User: The target is an avidin family protein from Photorhabdus: MLLEEIIRKSVATKRMIGLDNIDSNNADISGKWANELGSTIEIIQPNKSAFFTGKYISAVSAGGGSTTGSITGNICGNLIVFLVNWDEYAAITSWVGQIDINSPFIVTTQTTTAKNSFPEKITTLWMMTSRPEDIKDEWASINSGTDTFHRINK

The starting minibinder is: SREVEELQEEFDELDRIAQRRMREFRAAKNPDPDLREILEVYLKAARQLRAAVDKLPEMSPEARQLMIAVANRFAVALRQNLEEAAKEIAALN

The two are predicted to dock like this:
């Protein structure tokens, strides 16, 4: 099954089961986060909006210099997807993942009495596509990996 | 490709819809500053996604197909949020 078909089917299923109630309690991820390599993101998400924007600053690569890109993303409850359009690089990277934060929207009588503080993180899988260089293997321009982002204290 | 052109047109239309929501919001009798900030994010999202879609013709066919599917998902979600925003703005009158 093509990825496009899976995505279209997922959109249809979400509409059928009335996901509107779930989206009313989106996580608040505004602010700054860093991953294990030192790359940082700054998120602009007013009032727990389902959509957010931001900036991504990649850690210095082995070739020197850092790279930056604009973030566009969508949140459904604690689920997250975002895309970086790299500023001066023929590439796009998408992240799909899950948000674990200290949040009142997860708070129930059961949750608040059990746990109410932990290191906040966004756990993701990422996929990067770029313009092929001289390599004719179409899959060589598609790379993937994992990323875990933690909120920056200062 | 035709699929990329359709996405470009869709995000251009979503930009126009977001601008219309901002005009409707400014004309509302009881403007909610929280809603204004959300509408600004919707407009910025449409423009950033349009810019990302512009890169798709430079990608390999399979990478382009993958990103077309991702962009379509964002377009559907953004359109739904803009439709819901119209109802929220109407309630400010």
């Amino acid at each position: 099954m093509l990825l496009e078909e899976i995505i279209r089917k997922s959109v249809a299923t979400k509409r059928m089961i009335g996901l509107d109630n779930i989206d009313s309690n989106n996580a608040d991820i505004s602010g700054k986060w860093a991953n294990e390599l030192g790359s940082t993101i700054e998120i602009i998400q007013p009032n727990k909006s389902a959509f957010f924007t931001g900036k991504y600053i990649s850690a210095v690569s082995a070739g020197g210099g850092s790279t930056t890109g604009s973030i566009t993303g969508n949140i459904c409850g604690n689920l997250i997807v975002f895309l970086v359009n790299w500023d001066e690089y023929a590439a796009i990277t998408s992240w799909v993942g899950q948000i674990d934060i200290n949040s009142p929207f997860i708070v129930t009588t059961q949750t608040t009495t059990a746990k109410n503080s932990f290191p906040e993180k966004i756990t993701t899988l990422w996929m990067m596509t770029s313009r092929p260089e001289d390599i004719k293997d179409e899959w060589a321009s598609i790379n993937s990996g994992t990323d875990t982002f933690h909120r920056i204290n200062k | 490709s035709r699929e990329v052109e359709e996405l470009q047109e869709e995000f251009d239309e979503l930009d126009r819809i977001a601008q219309r929501r901002m005009r409707e919001f400014r004309a509302a009798k009881n403007p909610d500053p929280d809603l204004r900030e959300i509408l600004e994010v919707y407009l910025k999202a449409a423009r950033q996604l349009r810019a990302a879609v512009d890169k798709l013709p430079e990608m390999s066919p399979e990478a382009r197909q993958l990103m077309i599917a991702v962009a379509n998902r964002f377009a559907v979600a953004l359109r739904q949020n803009l439709e819901e925003a119209a109802k929220e703005i109407a309630a400010l009158n």

How does it sit?

Reply: Its second and third helices and their connecting loop lie across the target's strands. Binder V41, Y42, F74 and L78 gather around target F51, Q48 and K55 supply hydrogen bonds, and M59 rests against target A91, I92 and T129. Every structure and outcome here is a computational prediction, not a measurement.

User: What happens with L56V and P61V together?

Reply: In helix 2, L56 grazes target I92, while P61 in helix 3 has no lasting contact. This mutant ranks worse than the start. Neither valine engages the target, and binder M59 loses target A91. The loop may shift, but either substitution could be responsible.

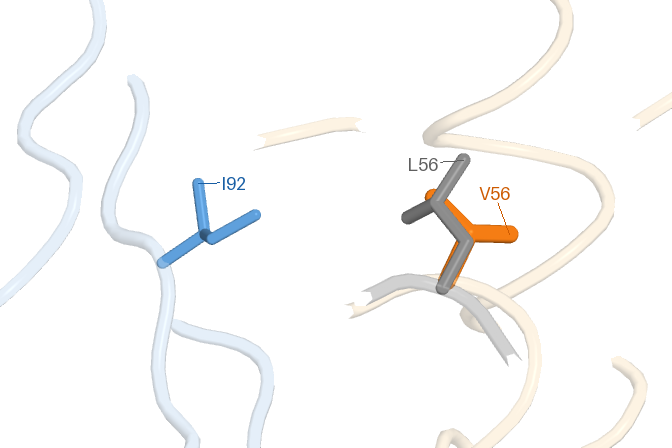
L56V beside target I92, with the old side chain gray, the new one orange and target residues blue. Each close-up shows one of several predicted models, with close polar atoms joined by dashes; the text counts only contacts that most of the models share.

User: And Q48W?

Reply: From helix 2, Q48 hydrogen-bonds to target T72 and the backbone of I71. The substitution is predicted to be very harmful. Tryptophan lies against target T53, S70 and I71 but makes neither bond, and binder K44 loses T53. Bulk apparently cannot replace those polar contacts.

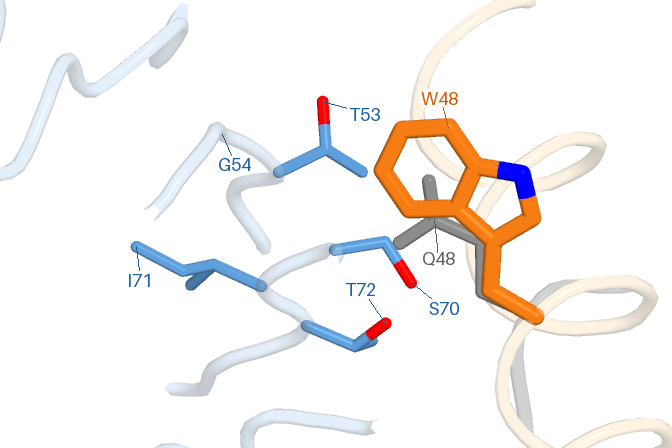
Q48W with target T53, S70, I71 and T72.

User: What about E62K?

Reply: Early in helix 3, E62 touches target W139 and sits near the similarly charged E138. The mutant ranks better and becomes the running best. Lysine contacts both and forms a backbone-to-backbone hydrogen bond with E138, which binder P61 now also touches. Relief of charge repulsion is the likely reason.

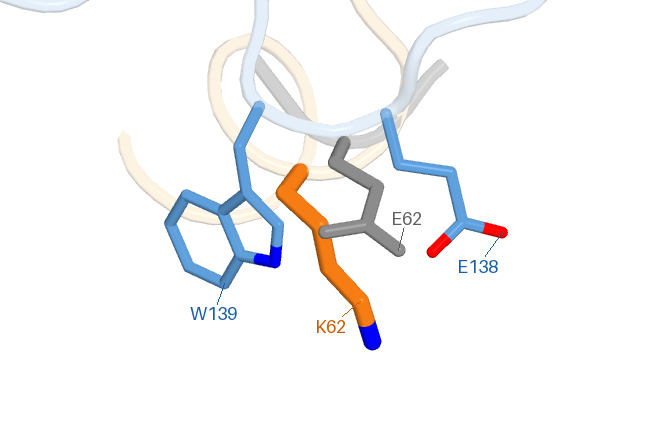
E62K with target E138 and W139.

User: How does D34E fare?

Reply: D34 in helix 2 rests on target N47. The ranking hardly moves, so D34 stays. Glutamate keeps the charge and that contact, which may explain the tolerance, although binder A45 loses target F51.

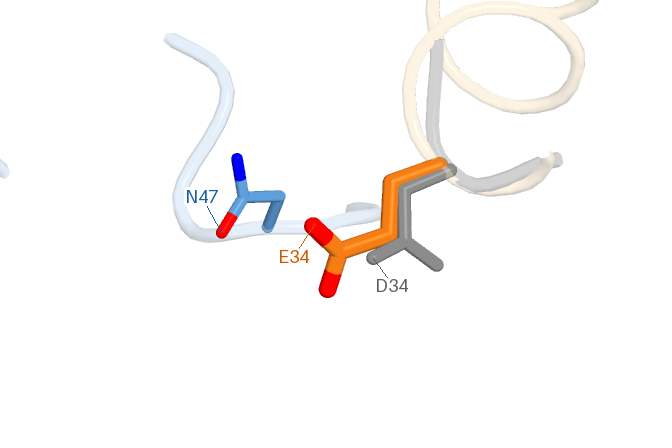
D34E beside target N47.

User: Suppose M59F is paired with A71L?

Reply: Loop residue M59 touches target A91, I92, T129 and S130, while A71 in helix 3 has no consistent partner. The pair is predicted to be helpful and joins E62K in the running best. F59 keeps the same neighbors, and L71 just brushes target L83. The ring may fill that patch more snugly, but the two effects cannot be separated.

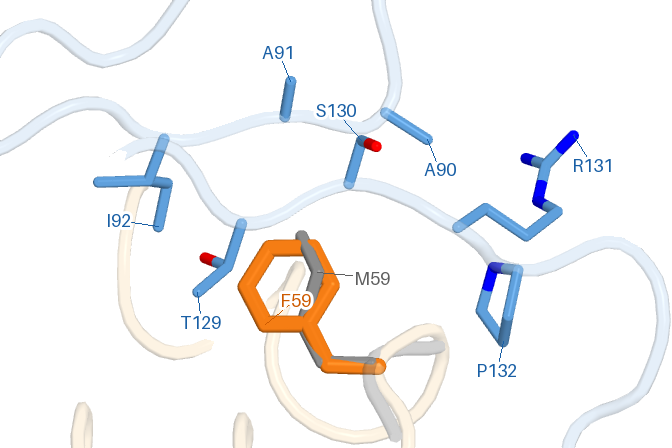
M59F among target A91, I92, T129 and S130.

User: What does K62N do?

Reply: K62 lies against target E138 and W139, with its backbone bonded to that of E138. Asparagine ranks worse. It retains both neighbors and hydrogen-bonds to E138, but binder A63 loses target T129. A neutral side chain probably complements the glutamate less well than a positive one.

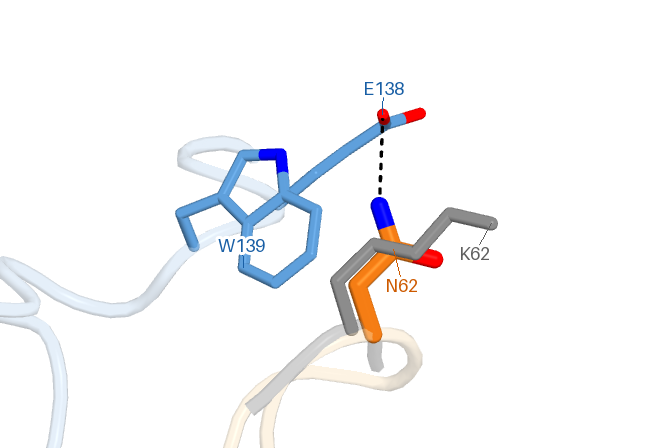
K62N with target E138 and W139.

User: And L49G?

Reply: L49 in helix 2 covers target T72 and L83. This mutant ranks far worse. Glycine loses both contacts and binder A52 loses target N85, although binder S60 and M67 gain target S141 and T129, respectively. Removing the leucine probably leaves a gap and may loosen the helix.

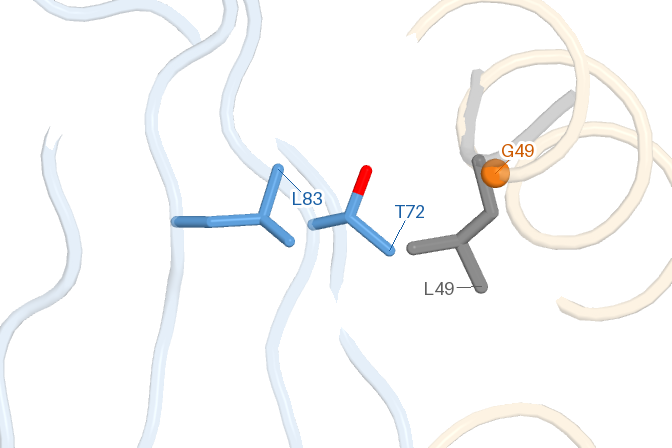
L49G with target T72 and L83.

User: What about K44Q with E84N?

Reply: K44 in helix 2 leans on target T53, while E84 in helix 3 makes no regular contact. Together they are predicted to be harmless, leaving the running best unchanged. Q44 adds a hydrogen bond to T53, and N84 remains unengaged. That bond may merely replace one to water.

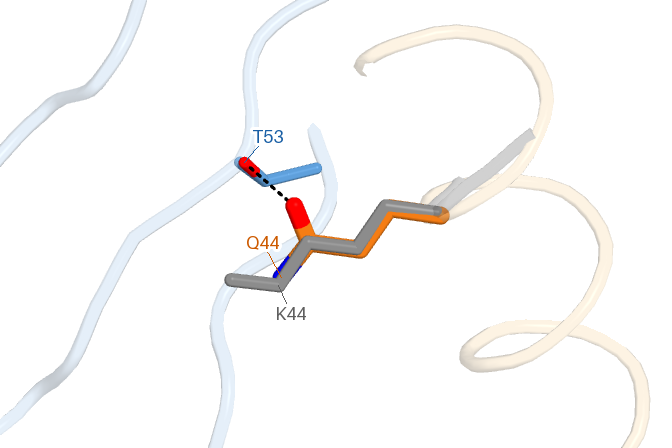
K44Q beside target T53.

User: And D34E combined with Q48N?

Reply: D34 touches target N47 and shares a backbone hydrogen bond with it. Q48 touches target S70 and bonds to I71 and T72. The combination is predicted to be harmful. E34 keeps its contact without the bond, and N48 retains only the T72 bond. Since D34E alone makes little difference in an earlier mutant, the shorter reach of asparagine is the likelier cause.

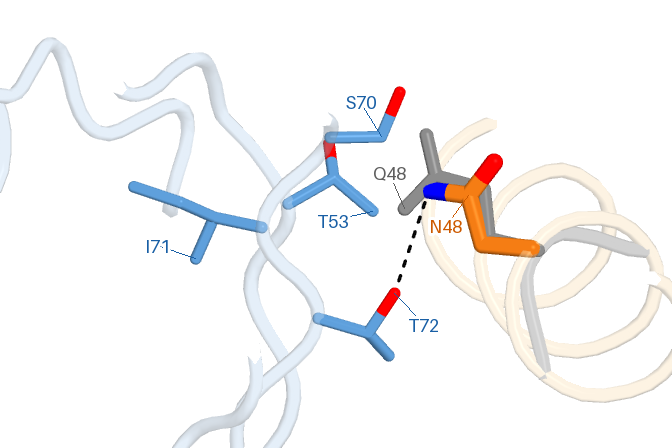
Q48N with target S70, I71 and T72.

User: How does E37P compare?

Reply: E37 in helix 2 sits against target P46. The mutant ranks about level with the running best and is not kept. Proline preserves the contact, and binder M67 gains target T129. Proline often disrupts helices, but may be tolerated this near the helix's beginning.

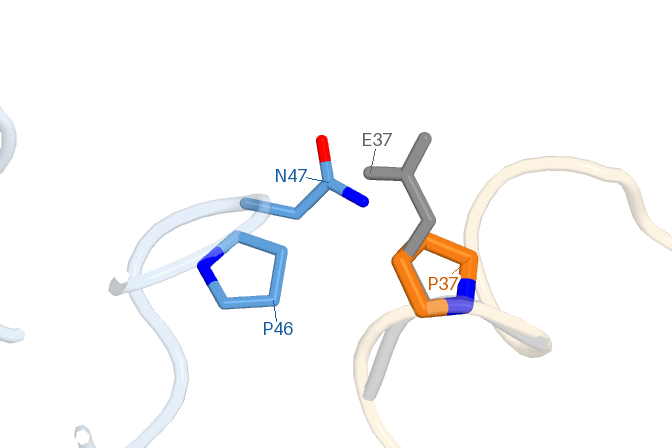
E37P with target P46 and N47.

User: What about K62R?

Reply: K62 has its contacts with target E138 and W139, including the backbone bond. Arginine is predicted to be harmless, and lysine stays. R62 touches both residues, trading that bond for a salt bridge to E138. Taken with the glutamate and asparagine results, this suggests that positive charge is what matters here.

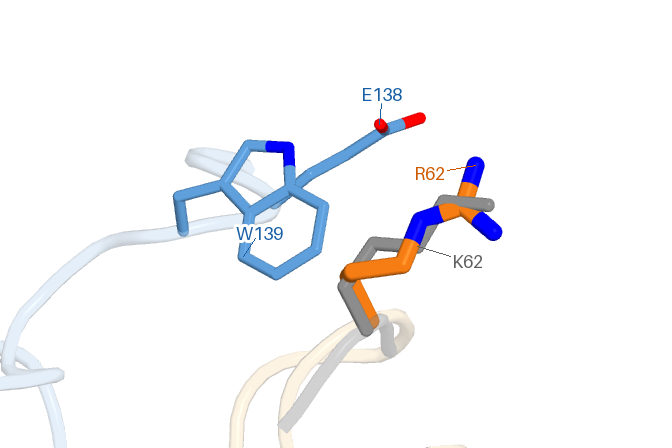
K62R with target E138 and W139.

User: And D34P together with L78F?

Reply: D34 contacts target N47, and L78 in helix 3 contacts target F51. The ranking is essentially unchanged, so neither substitution is carried forward. P34 keeps the backbone bond to N47, and F78 still meets F51. Nearby, binder E37 and I38 gain target N47, while I38, V41 and Q48 lose target P46, F51 and S70, respectively. These shifts may offset each other.

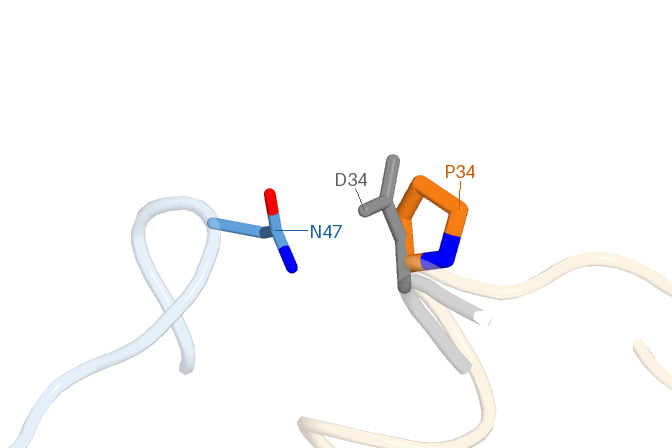
D34P beside target N47.

User: What does A77S change?

Reply: A77 in helix 3 touches target F51. Serine ranks about the same and is not adopted. It keeps that contact and hydrogen-bonds to target N74, a gain perhaps balanced by the cost of burying a hydroxyl.

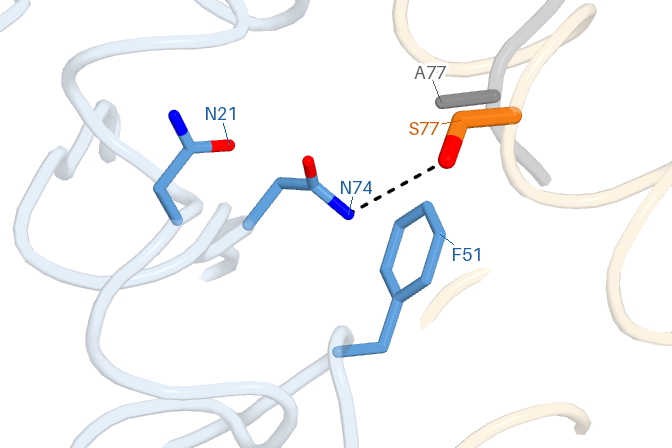
A77S with target N21, F51 and N74.

User: And E88Q?

Reply: E88, late in helix 3, has no persistent target contact. The substitution is predicted to be harmless, and the running best stands. Glutamine finds no partner either, presumably why it matters so little.

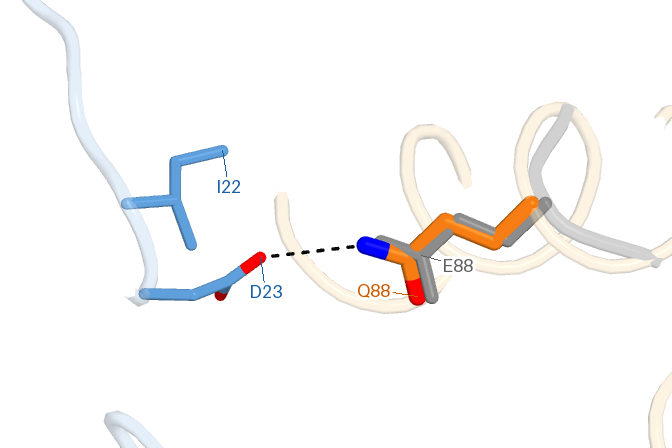
E88Q with target I22 and D23.

User: How about E58V with F59I?

Reply: E58 ends helix 2 and forms a salt bridge with target R131, while F59 lies on target A91, I92, T129 and S130. This pair ranks worse. V58 only skims target A90, R131 and P132, and I59 keeps just T129 and S130. The lost salt bridge, the reduced hydrophobic coverage or both could be to blame.

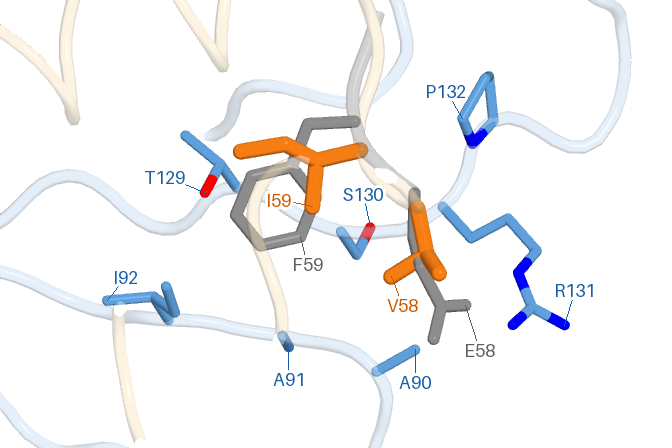
E58V and F59I with target A91, I92, T129, S130 and R131.

User: What happens with R73F?

Reply: R73 in helix 3 has no stable contact with the target. The mutant ranks better and becomes the running best. F73 settles against target N74 and V81, and binder M67 gains target T129. The ring probably extends the hydrophobic patch formed by neighboring binder F74.

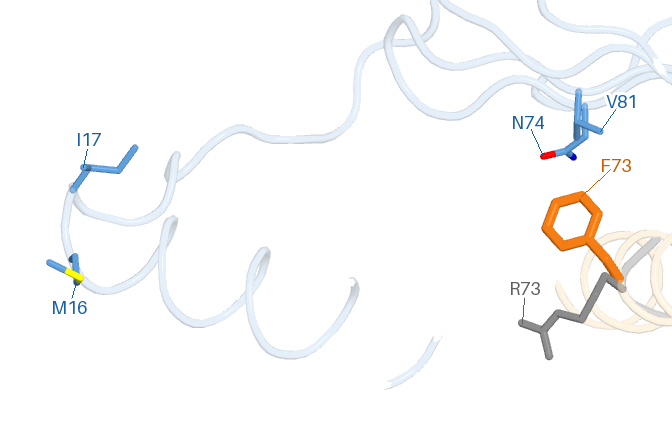
R73F with target M16, I17, N74 and V81.

User: Which design is best overall?

Reply: The one carrying M59F, E62K, A71L and R73F ranks far better than the start, and its interface is confidently predicted. Its sequence is: SREVEELQEEFDELDRIAQRRMREFRAAKNPDPDLREILEVYLKAARQLRAAVDKLPEFSPKARQLMIAVLNFFAVALRQNLEEAAKEIAALN

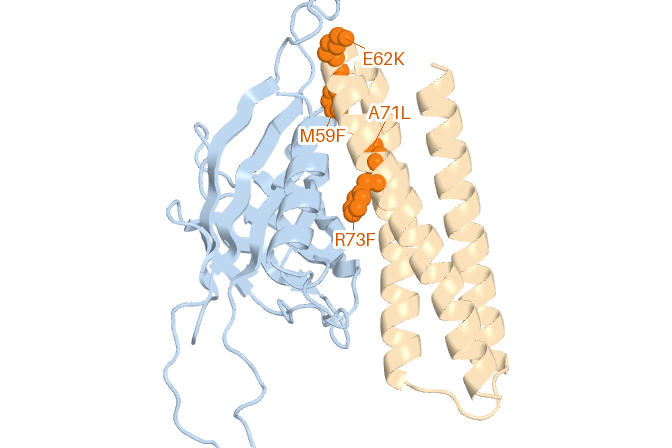
The final complex, with the target pale blue, the binder pale orange and side chains that differ from the start as orange spheres.

User: What does this target want from a binder?

Reply: The predictions favor hydrophobic coverage of the strands: leucine at 49 over target T72 and L83, and phenylalanine at 73 against target N74 and V81. Phenylalanine at 59 appears to suit target A91 and I92, although it only ever changes alongside another residue. Binder V41, Y42 and F74 around target F51, and K55 bonding to target N85 and nearby backbone, also carry the modelled interface but are never varied.

Among polar positions, the predictions favor glutamine at 48 to reach target I71 and T72, lysine or arginine at 62 beside target E138, and possibly glutamate at 58 opposite target R131. Binder positions 34, 37, 44, 77, 78, 84 and 88 tolerate the substitutions tried, and extra hydrogen bonds there bring no clear gain. The predictions argue against glycine at 49, a bulky or shortened side chain at 48, an acidic or neutral one at 62, and the pairs L56V with P61V and E58V with F59I.